Side-chain changes in a minibinder against a Hyphomicrobiales mobile element protein

The target was a mobile element protein from Hyphomicrobiales: MAKHRSHSVEFKRQVVQEFLAGETLHGLAKRHDVSCNLIRIWVQKYEQGAFDDDAQAADLIQDYEARIAALERLVGKQALELEFLKGALKNAPRPKNGTTSVITGPAASPSPKDAG

The starting minibinder was: SAPPTPAEVAAQAARNAAILRQYLASRKELLLRRRKRAEAAGSRRLLRQAQRQDDEFEVEEVEIRALIRYFEAQ

Predicted complex (target, then binder):
């Protein structure tokens, strides 16, 4: 009925490789507590390249590229908010004491000179 | 044209600090994903780029956290 856990790609590939090395389906099924029919399905998928490490690496790269593109757009919007805050802080009236110019280092370097 | 109340100033400062914290979190996530991409690709060039970006962010994080402290002290 219910299996106690799903099988990883690495495990399925190992079982298929044992089969191709000469182990019988029945022997593998008993040893690993899986049905012969399930192992047959894994062999078919192996022959179609489903457990190929290069195919998995390509899928991972594509996933990272999509997430990276989304994060780049988000960070771009956030960078505009950051620049607005830096500008507003430079022009804001501040209490003269207590709060020091701890953050003035970046304001002194690249941009603030053109503000006068 | 009325000046903001002390409560309004504190509320805006809290929002500003949250914006800066969200920026740091997003930058960290982006850098992590770029490093994972470089590792998955097995590319020495991409790994060097990822390392340079991590080093640049280390400096930037110090500056941004100083701004966060400033706003949270308002």
């Amino acid at each position: 009925m219910a299996k106690h856990r799903s099988h990883s790609v690495e495990f399925k590939r190992q079982v298929v490789q044992e089969f191709l090395a000469g182990e019988t389906l029945h022997g593998l099924a008993k040893r690993h507590d899986v049905s012969c029919n399930l192992i047959r399905i894994w062999v078919q998928k192996y022959e179609q390249g489903a457990f190929d490490d290069d195919a998995q690496a390509a899928d991972l790269i594509q996933d990272y590229e999509a997430r990276i593109a989304a994060l780049e757009r988000l960070v771009g919007k956030q960078a505009l908010e950051l620049e607005f805050l830096k500008g507003a802080l430079k022009n804001a009236p501040r209490p003269k004491n207590g709060t020091t110019s701890v953050i003035t280092g970046p304001a002194a370097s690249p941009s603030p000179k053109d503000a006068g | 044209s009325a000046p903001p109340t002390p409560a309004e100033v504190a509320a805006q400062a809290a929002r500003n600090a949250a914006i800066l914290r969200q920026y740091l979190a997003s930058r960290k996530e982006l850098l992590l994903r770029r490093r994972k991409r470089a590792e998955a690709a097995g590319s020495r060039r991409l790994l060097r780029q990822a390392q340079r970006q991590d080093d640049e962010f280390e400096v930037e994080e110090v500056e941004i956290r100083a701004l966060i402290r400033y706003f949270e002290a308002q």

All structures and binding outcomes described here were computed, not measured.

In the first trial, p.Glu29Pro was predicted to hinder binding. Binder Glu29, in the first helix, had rested against target Leu71, whereas the proline variant could not be placed reliably on the target. Proline lacks the backbone amide hydrogen that a helix needs, so it probably disturbed the binding helix. The starting design remained the current lead.

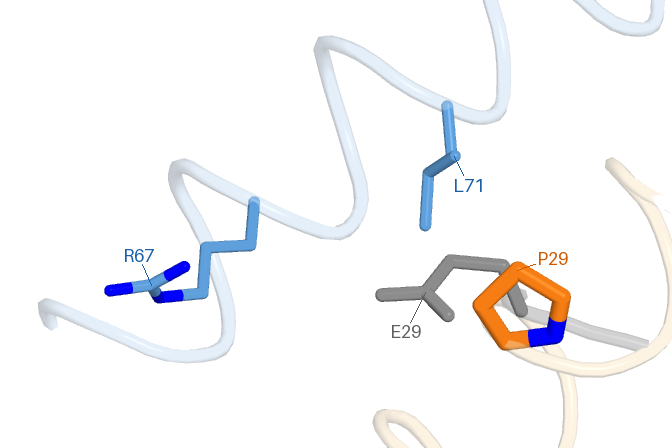
The p.Glu29Pro site near target Arg67 and Leu71, with the old side chain gray, the new one orange and target residues blue. The close-ups each come from a single predicted structure, whose polar contacts are dashed; only those that persist from model to model count as bonds in the text.

The second trial, p.Arg27Lys/p.Ala41Lys, was modelled as probably a better binder and became the current lead. Binder Lys27 only grazed target Val75, against which arginine had packed, and Lys41 found no steady partner where alanine had brushed target Ile61. Elsewhere, binder Leu30 reached target Val75, and binder Arg37 formed a salt bridge with target Glu65. The benefit may have been indirect, and neither mutation could be credited alone.

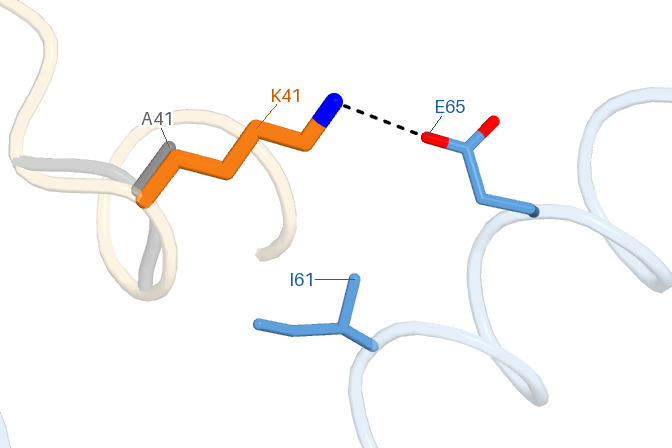
The p.Ala41Lys site with target Ile61 and Glu65.

For p.Leu30Phe, the third trial, predicted binding was greatly weakened relative to the current lead. Binder Leu30 had fitted against target Leu71, Glu72 and Val75. Phenylalanine lost the valine contact, and the salt bridge from binder Arg34 to target Glu72 disappeared. The rigid ring, although hydrophobic, probably had the wrong shape for this surface.

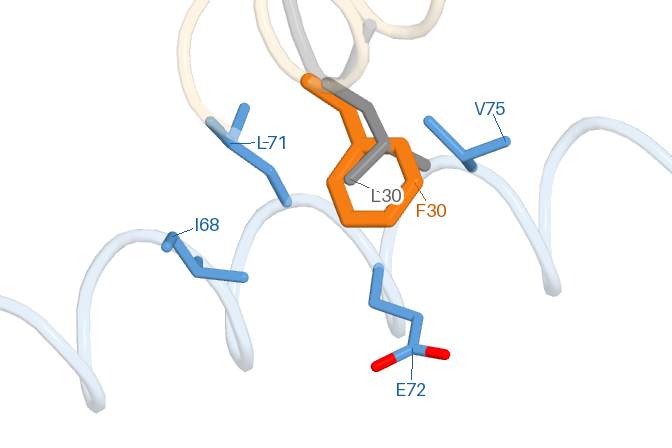
The p.Leu30Phe site with target Ile68, Leu71, Glu72 and Val75.

In the fourth trial, the p.Arg37Lys/p.Phe71Ile variant's predicted affinity sank far below that of the current lead. Binder Arg37 had lain against target Tyr64 and Ile68 while pairing with Glu65, and binder Phe71, in the second helix, had touched target Leu89. No dependable binding arrangement emerged for the variant. Lysine keeps the charge but lacks arginine's flat guanidinium group, and isoleucine has less reach than phenylalanine; either loss could have mattered.

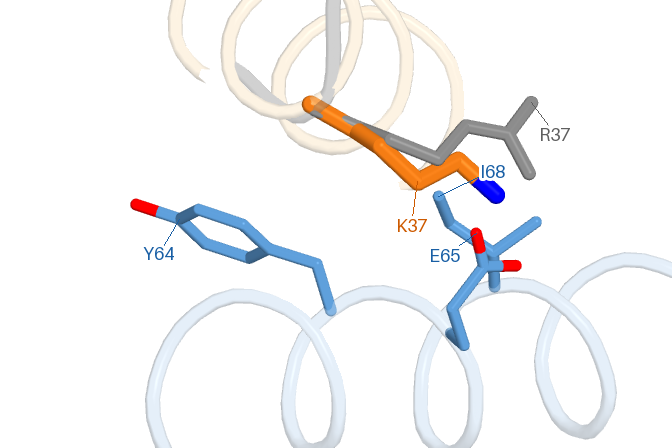
The p.Arg37Lys site, overlaid on the earlier pose, with target Tyr64, Glu65 and Ile68.

Next to the current lead, the fifth trial's p.Ile19Asn variant was predicted to bind about equally well. Binder Ile19 had packed against target Glu81 and Leu85, while asparagine hydrogen-bonded to the target backbone at Pro106 and Ser109. Binder Phe71 also picked up target Leu85, and binder Gln22 lost its bond to target Gln78. Gains and losses apparently balanced, and Ile19 was kept.

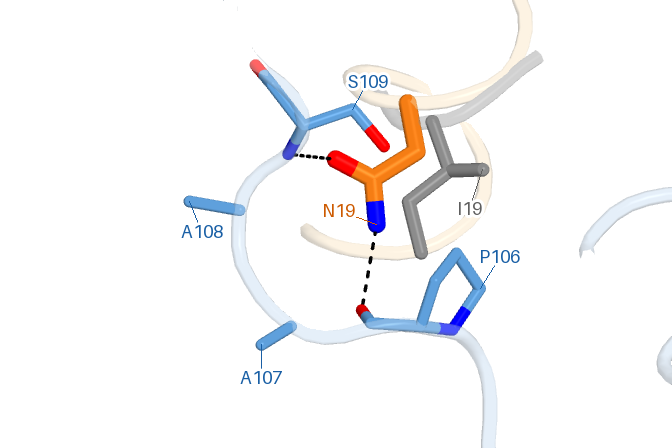
The p.Ile19Asn site with target Pro106, Ala107, Ala108 and Ser109.

In the sixth trial, p.Tyr23Ser/p.Arg34Trp was computed to hinder binding. Binder Tyr23 had spanned target Gln78, Ala79 and Leu82, but the small serine reached only Gln78. Binder Trp34 still touched target Glu72, with a hydrogen bond replacing arginine's salt bridge. Binder contacts with target Leu85 and Leu89 also thinned. Lost aromatic surface and lost charge pairing were both plausible causes.

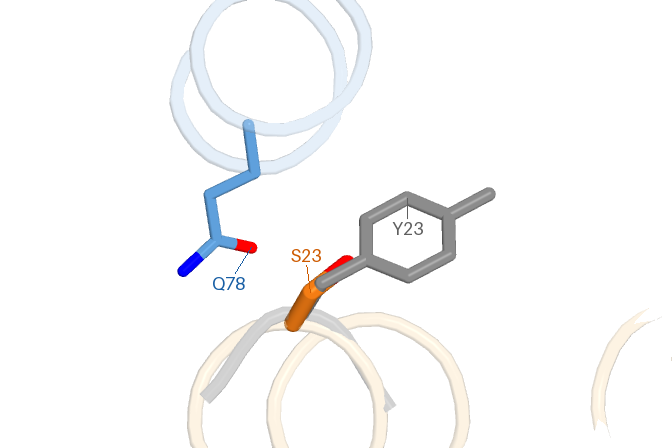
The p.Tyr23Ser site with target Gln78.

The seventh trial, p.Leu30Phe/p.Lys41Tyr, was modelled as probably a far worse binder. The variant had no trustworthy placement, so its contacts could not be read. Binder Lys41 had lacked a steady partner, whereas Leu30 had met target Leu71, Glu72 and Val75. Phenylalanine had already been costly alone, making it the likelier cause, and tyrosine offered no rescue.

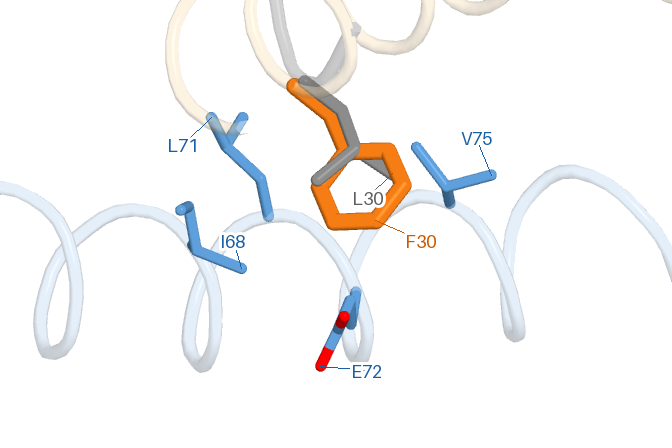
The p.Leu30Phe site, overlaid on the earlier pose, with target Ile68, Leu71, Glu72 and Val75.

For p.Gln22Arg/p.Leu67Met, the eighth trial, predicted binding improved relative to the current lead, and both mutations were carried forward. Binder Arg22 only skimmed target Gln78, with which Gln22 had made a backbone hydrogen bond. In the binder's second helix, Leu67 had touched only target Lys86, while Met67 also reached Leu82, Leu85 and Leu89. Methionine's long, flexible chain plausibly suited this leucine patch, although its effect was not isolated.

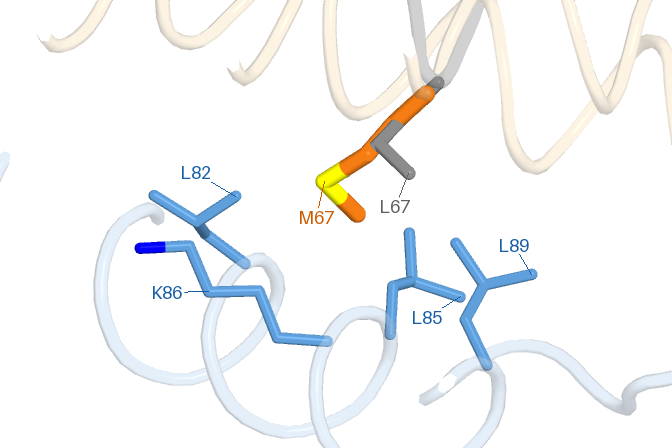
The p.Leu67Met site with target Leu82, Leu85, Lys86 and Leu89.

In the ninth trial, the p.Ser26Pro variant's expected affinity fell below that of the current lead. Binder Ser26 had hydrogen-bonded to target Gln78; proline instead leaned on target Leu74. Binder Tyr23 lost target Ala79, and binder Met67 lost target Leu82. Removing the hydroxyl and straining the middle of the helix probably outweighed the new contact.

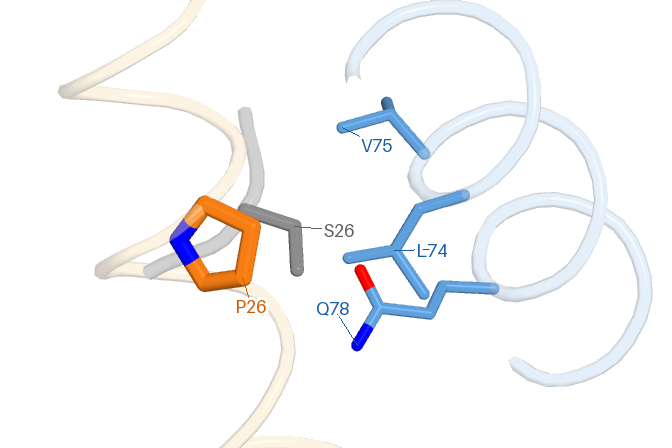
The p.Ser26Pro site with target Leu74, Val75 and Gln78.

Beside the current lead, the tenth trial's p.Ile64Val variant was predicted to bind about as well. Both side chains, on the binder's second helix, touched target Leu82, so isoleucine's extra carbon seemed dispensable. Ile64 was retained.

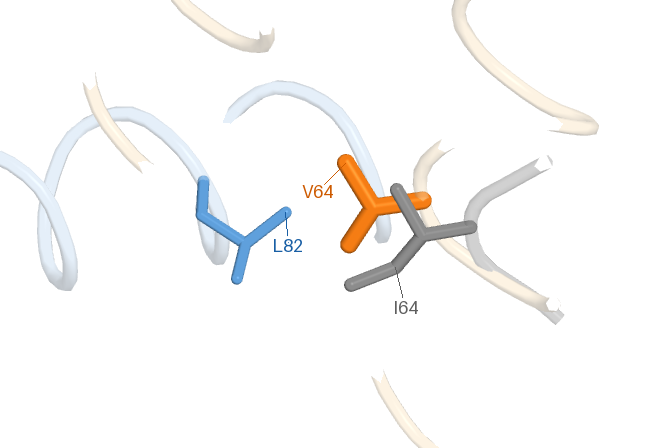
The p.Ile64Val site with target Leu82.

In the eleventh trial, p.Ile19Val/p.Met67Gln was predicted to hinder binding severely. Binder Val19 kept target Leu85 but lost Glu81 and Pro106, and binder Gln67 held only target Leu89 from methionine's patch. The binder shifted, its Pro4, Val9 and Gln12 letting go of the target loop at Val102 and Thr104. A polar amide probably suited the leucines poorly, though the shorter valine may have contributed.

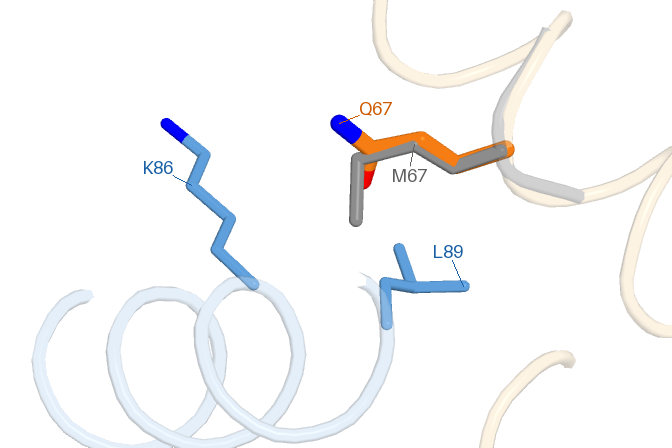
The p.Met67Gln site with target Lys86 and Leu89.

The twelfth trial, p.Gln12Ser, was modelled as probably a neutral change and was not adopted. Binder Gln12, early in the first helix, had lain against target Val102 and Thr104. Serine instead hydrogen-bonded to the backbone of target Ile103, apparently an even exchange.

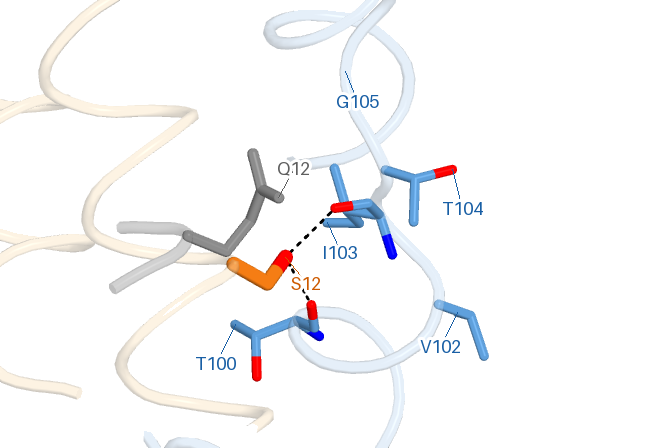
The p.Gln12Ser site with target Thr100, Val102, Ile103, Thr104 and Gly105.

For p.Asn16Leu/p.Leu30Met, the thirteenth trial, computed binding was greatly weakened relative to the current lead. Binder Asn16 had touched target Leu85 and hydrogen-bonded to the backbone of Ile103. The variant bound in a different position, with its Leu16 on target Val75 and Ala79, and its Met30 on target Tyr64, Glu65 and Ile68 rather than Leu71, Glu72 and Val75. Losing either a directional bond or leucine's branched shape may have let the helix slide.

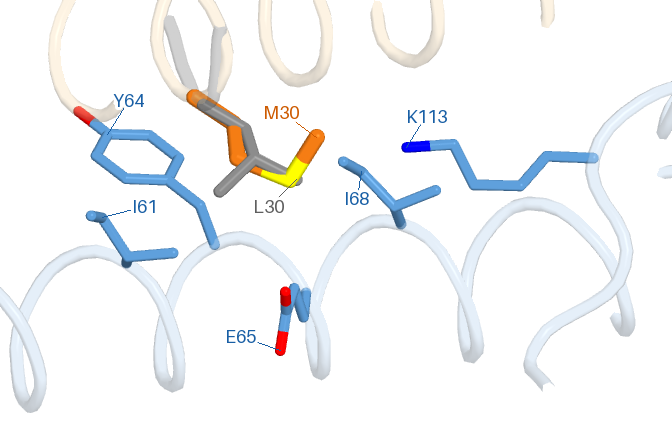
The p.Leu30Met site with target Ile61, Tyr64, Glu65 and Ile68.

In the fourteenth trial, the p.Arg33Leu variant's predicted affinity rose above that of the current lead, which it replaced. Binder Arg33 had made a backbone hydrogen bond to target Tyr64 and touched Arg67, Ile68 and Leu71, bringing two positive charges close together. Leucine packed against target Tyr64, Arg67 and Ile68, and binder Arg37 added packing against target Glu65. The gain probably came from removing repulsion while preserving nonpolar contact.

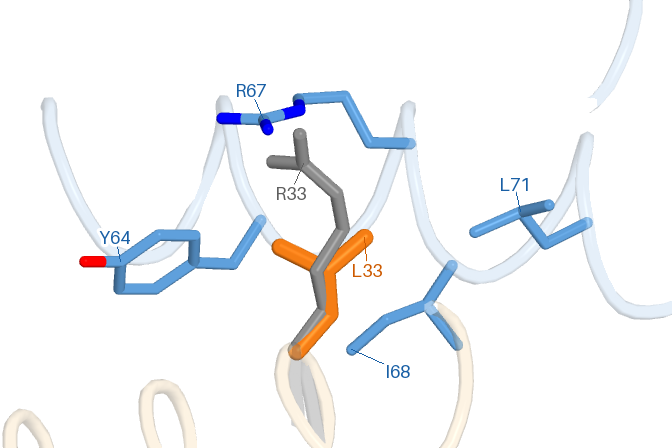
The p.Arg33Leu site with target Tyr64, Arg67, Ile68 and Leu71.

Next to the current lead, the fifteenth trial's p.Asn16Val/p.Leu33Gln variant was predicted to bind far worse. The binder sat differently, with its Val16 on target Gln78, away from Leu85 and Ile103, and its Gln33 on target Leu60, Ile61 and Tyr64. Both variants lacking binder Asn16 had now relocated, suggesting that it helped set the alignment, though each carried a second mutation.

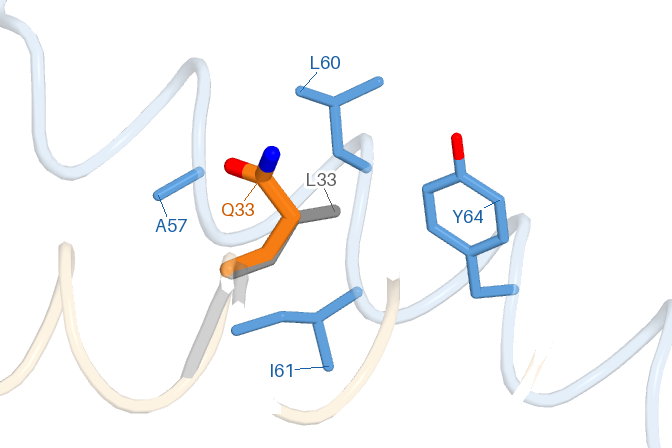
The p.Leu33Gln site with target Ala57, Leu60, Ile61 and Tyr64.

In the sixteenth trial, p.Gln12Arg/p.Arg22Gln was predicted to be roughly binding-neutral and was not kept. Binder Arg12 found no steady partner in place of target Thr104, while binder Gln22 kept the backbone bond to target Gln78 but lost Pro112. The binder shifted and shed contacts with target Val102, Ile103 and Pro106. These loop contacts therefore seemed expendable, including the hydrogen bond from binder Asn16, whose loss alone could hardly explain the earlier setbacks.

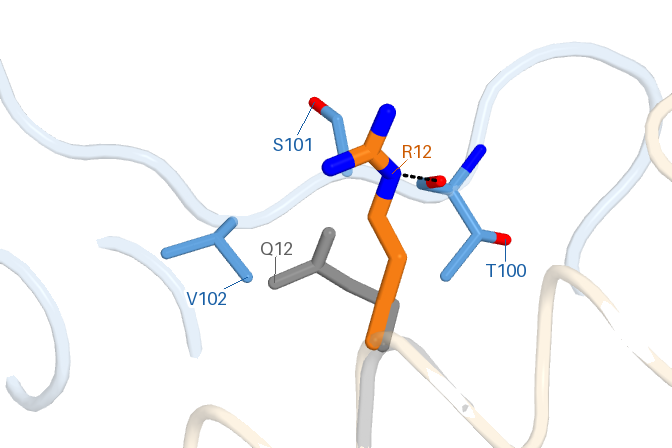
The p.Gln12Arg site with target Thr100, Ser101 and Val102.

The best design overall came from the fourteenth trial, carried p.Gln22Arg/p.Arg27Lys/p.Arg33Leu/p.Ala41Lys/p.Leu67Met, and was predicted to bind far better than the start. Its sequence was: SAPPTPAEVAAQAARNAAILRRYLASKKELLLLRRKRAEAKGSRRLLRQAQRQDDEFEVEEVEIRAMIRYFEAQ

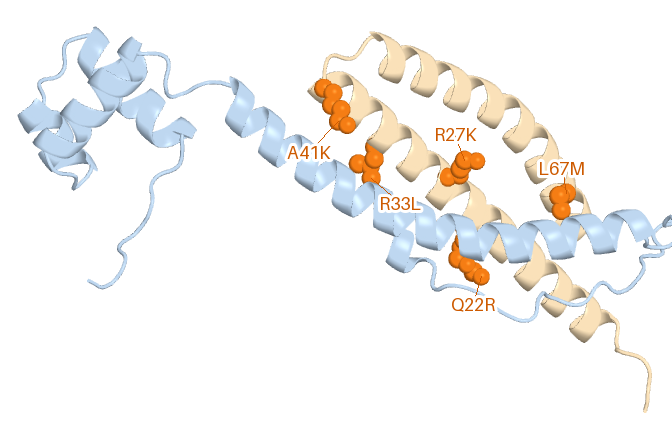
The final complex, with the target pale blue, the binder pale orange and side chains that differ from the start as orange spheres.

The predictions favored a binder that covered the target's helical hydrophobic stripe and respected the charges beside it. Around target Tyr64, Ile68, Leu71 and Val75, this meant leucines at binder positions 30 and 33, flanked by binder Arg34 and Arg37 pairing with target Glu72 and Glu65. Around target Leu82, Leu85 and Leu89, it meant aromatic or flexible nonpolar side chains, as in binder Tyr23, Phe71 and Met67, along with the small polar Asn16. Support for these four residues and the two arginines came only from paired mutations. Binder Ser26 supplied a hydrogen bond to target Gln78, while binder positions 12, 19, 22 and 64 tolerated some change. The predictions argued against proline within the binder's first helix, phenylalanine at position 30 and a positive charge facing target Arg67, and more tentatively against a polar residue at binder position 67 or a nonpolar one at 16.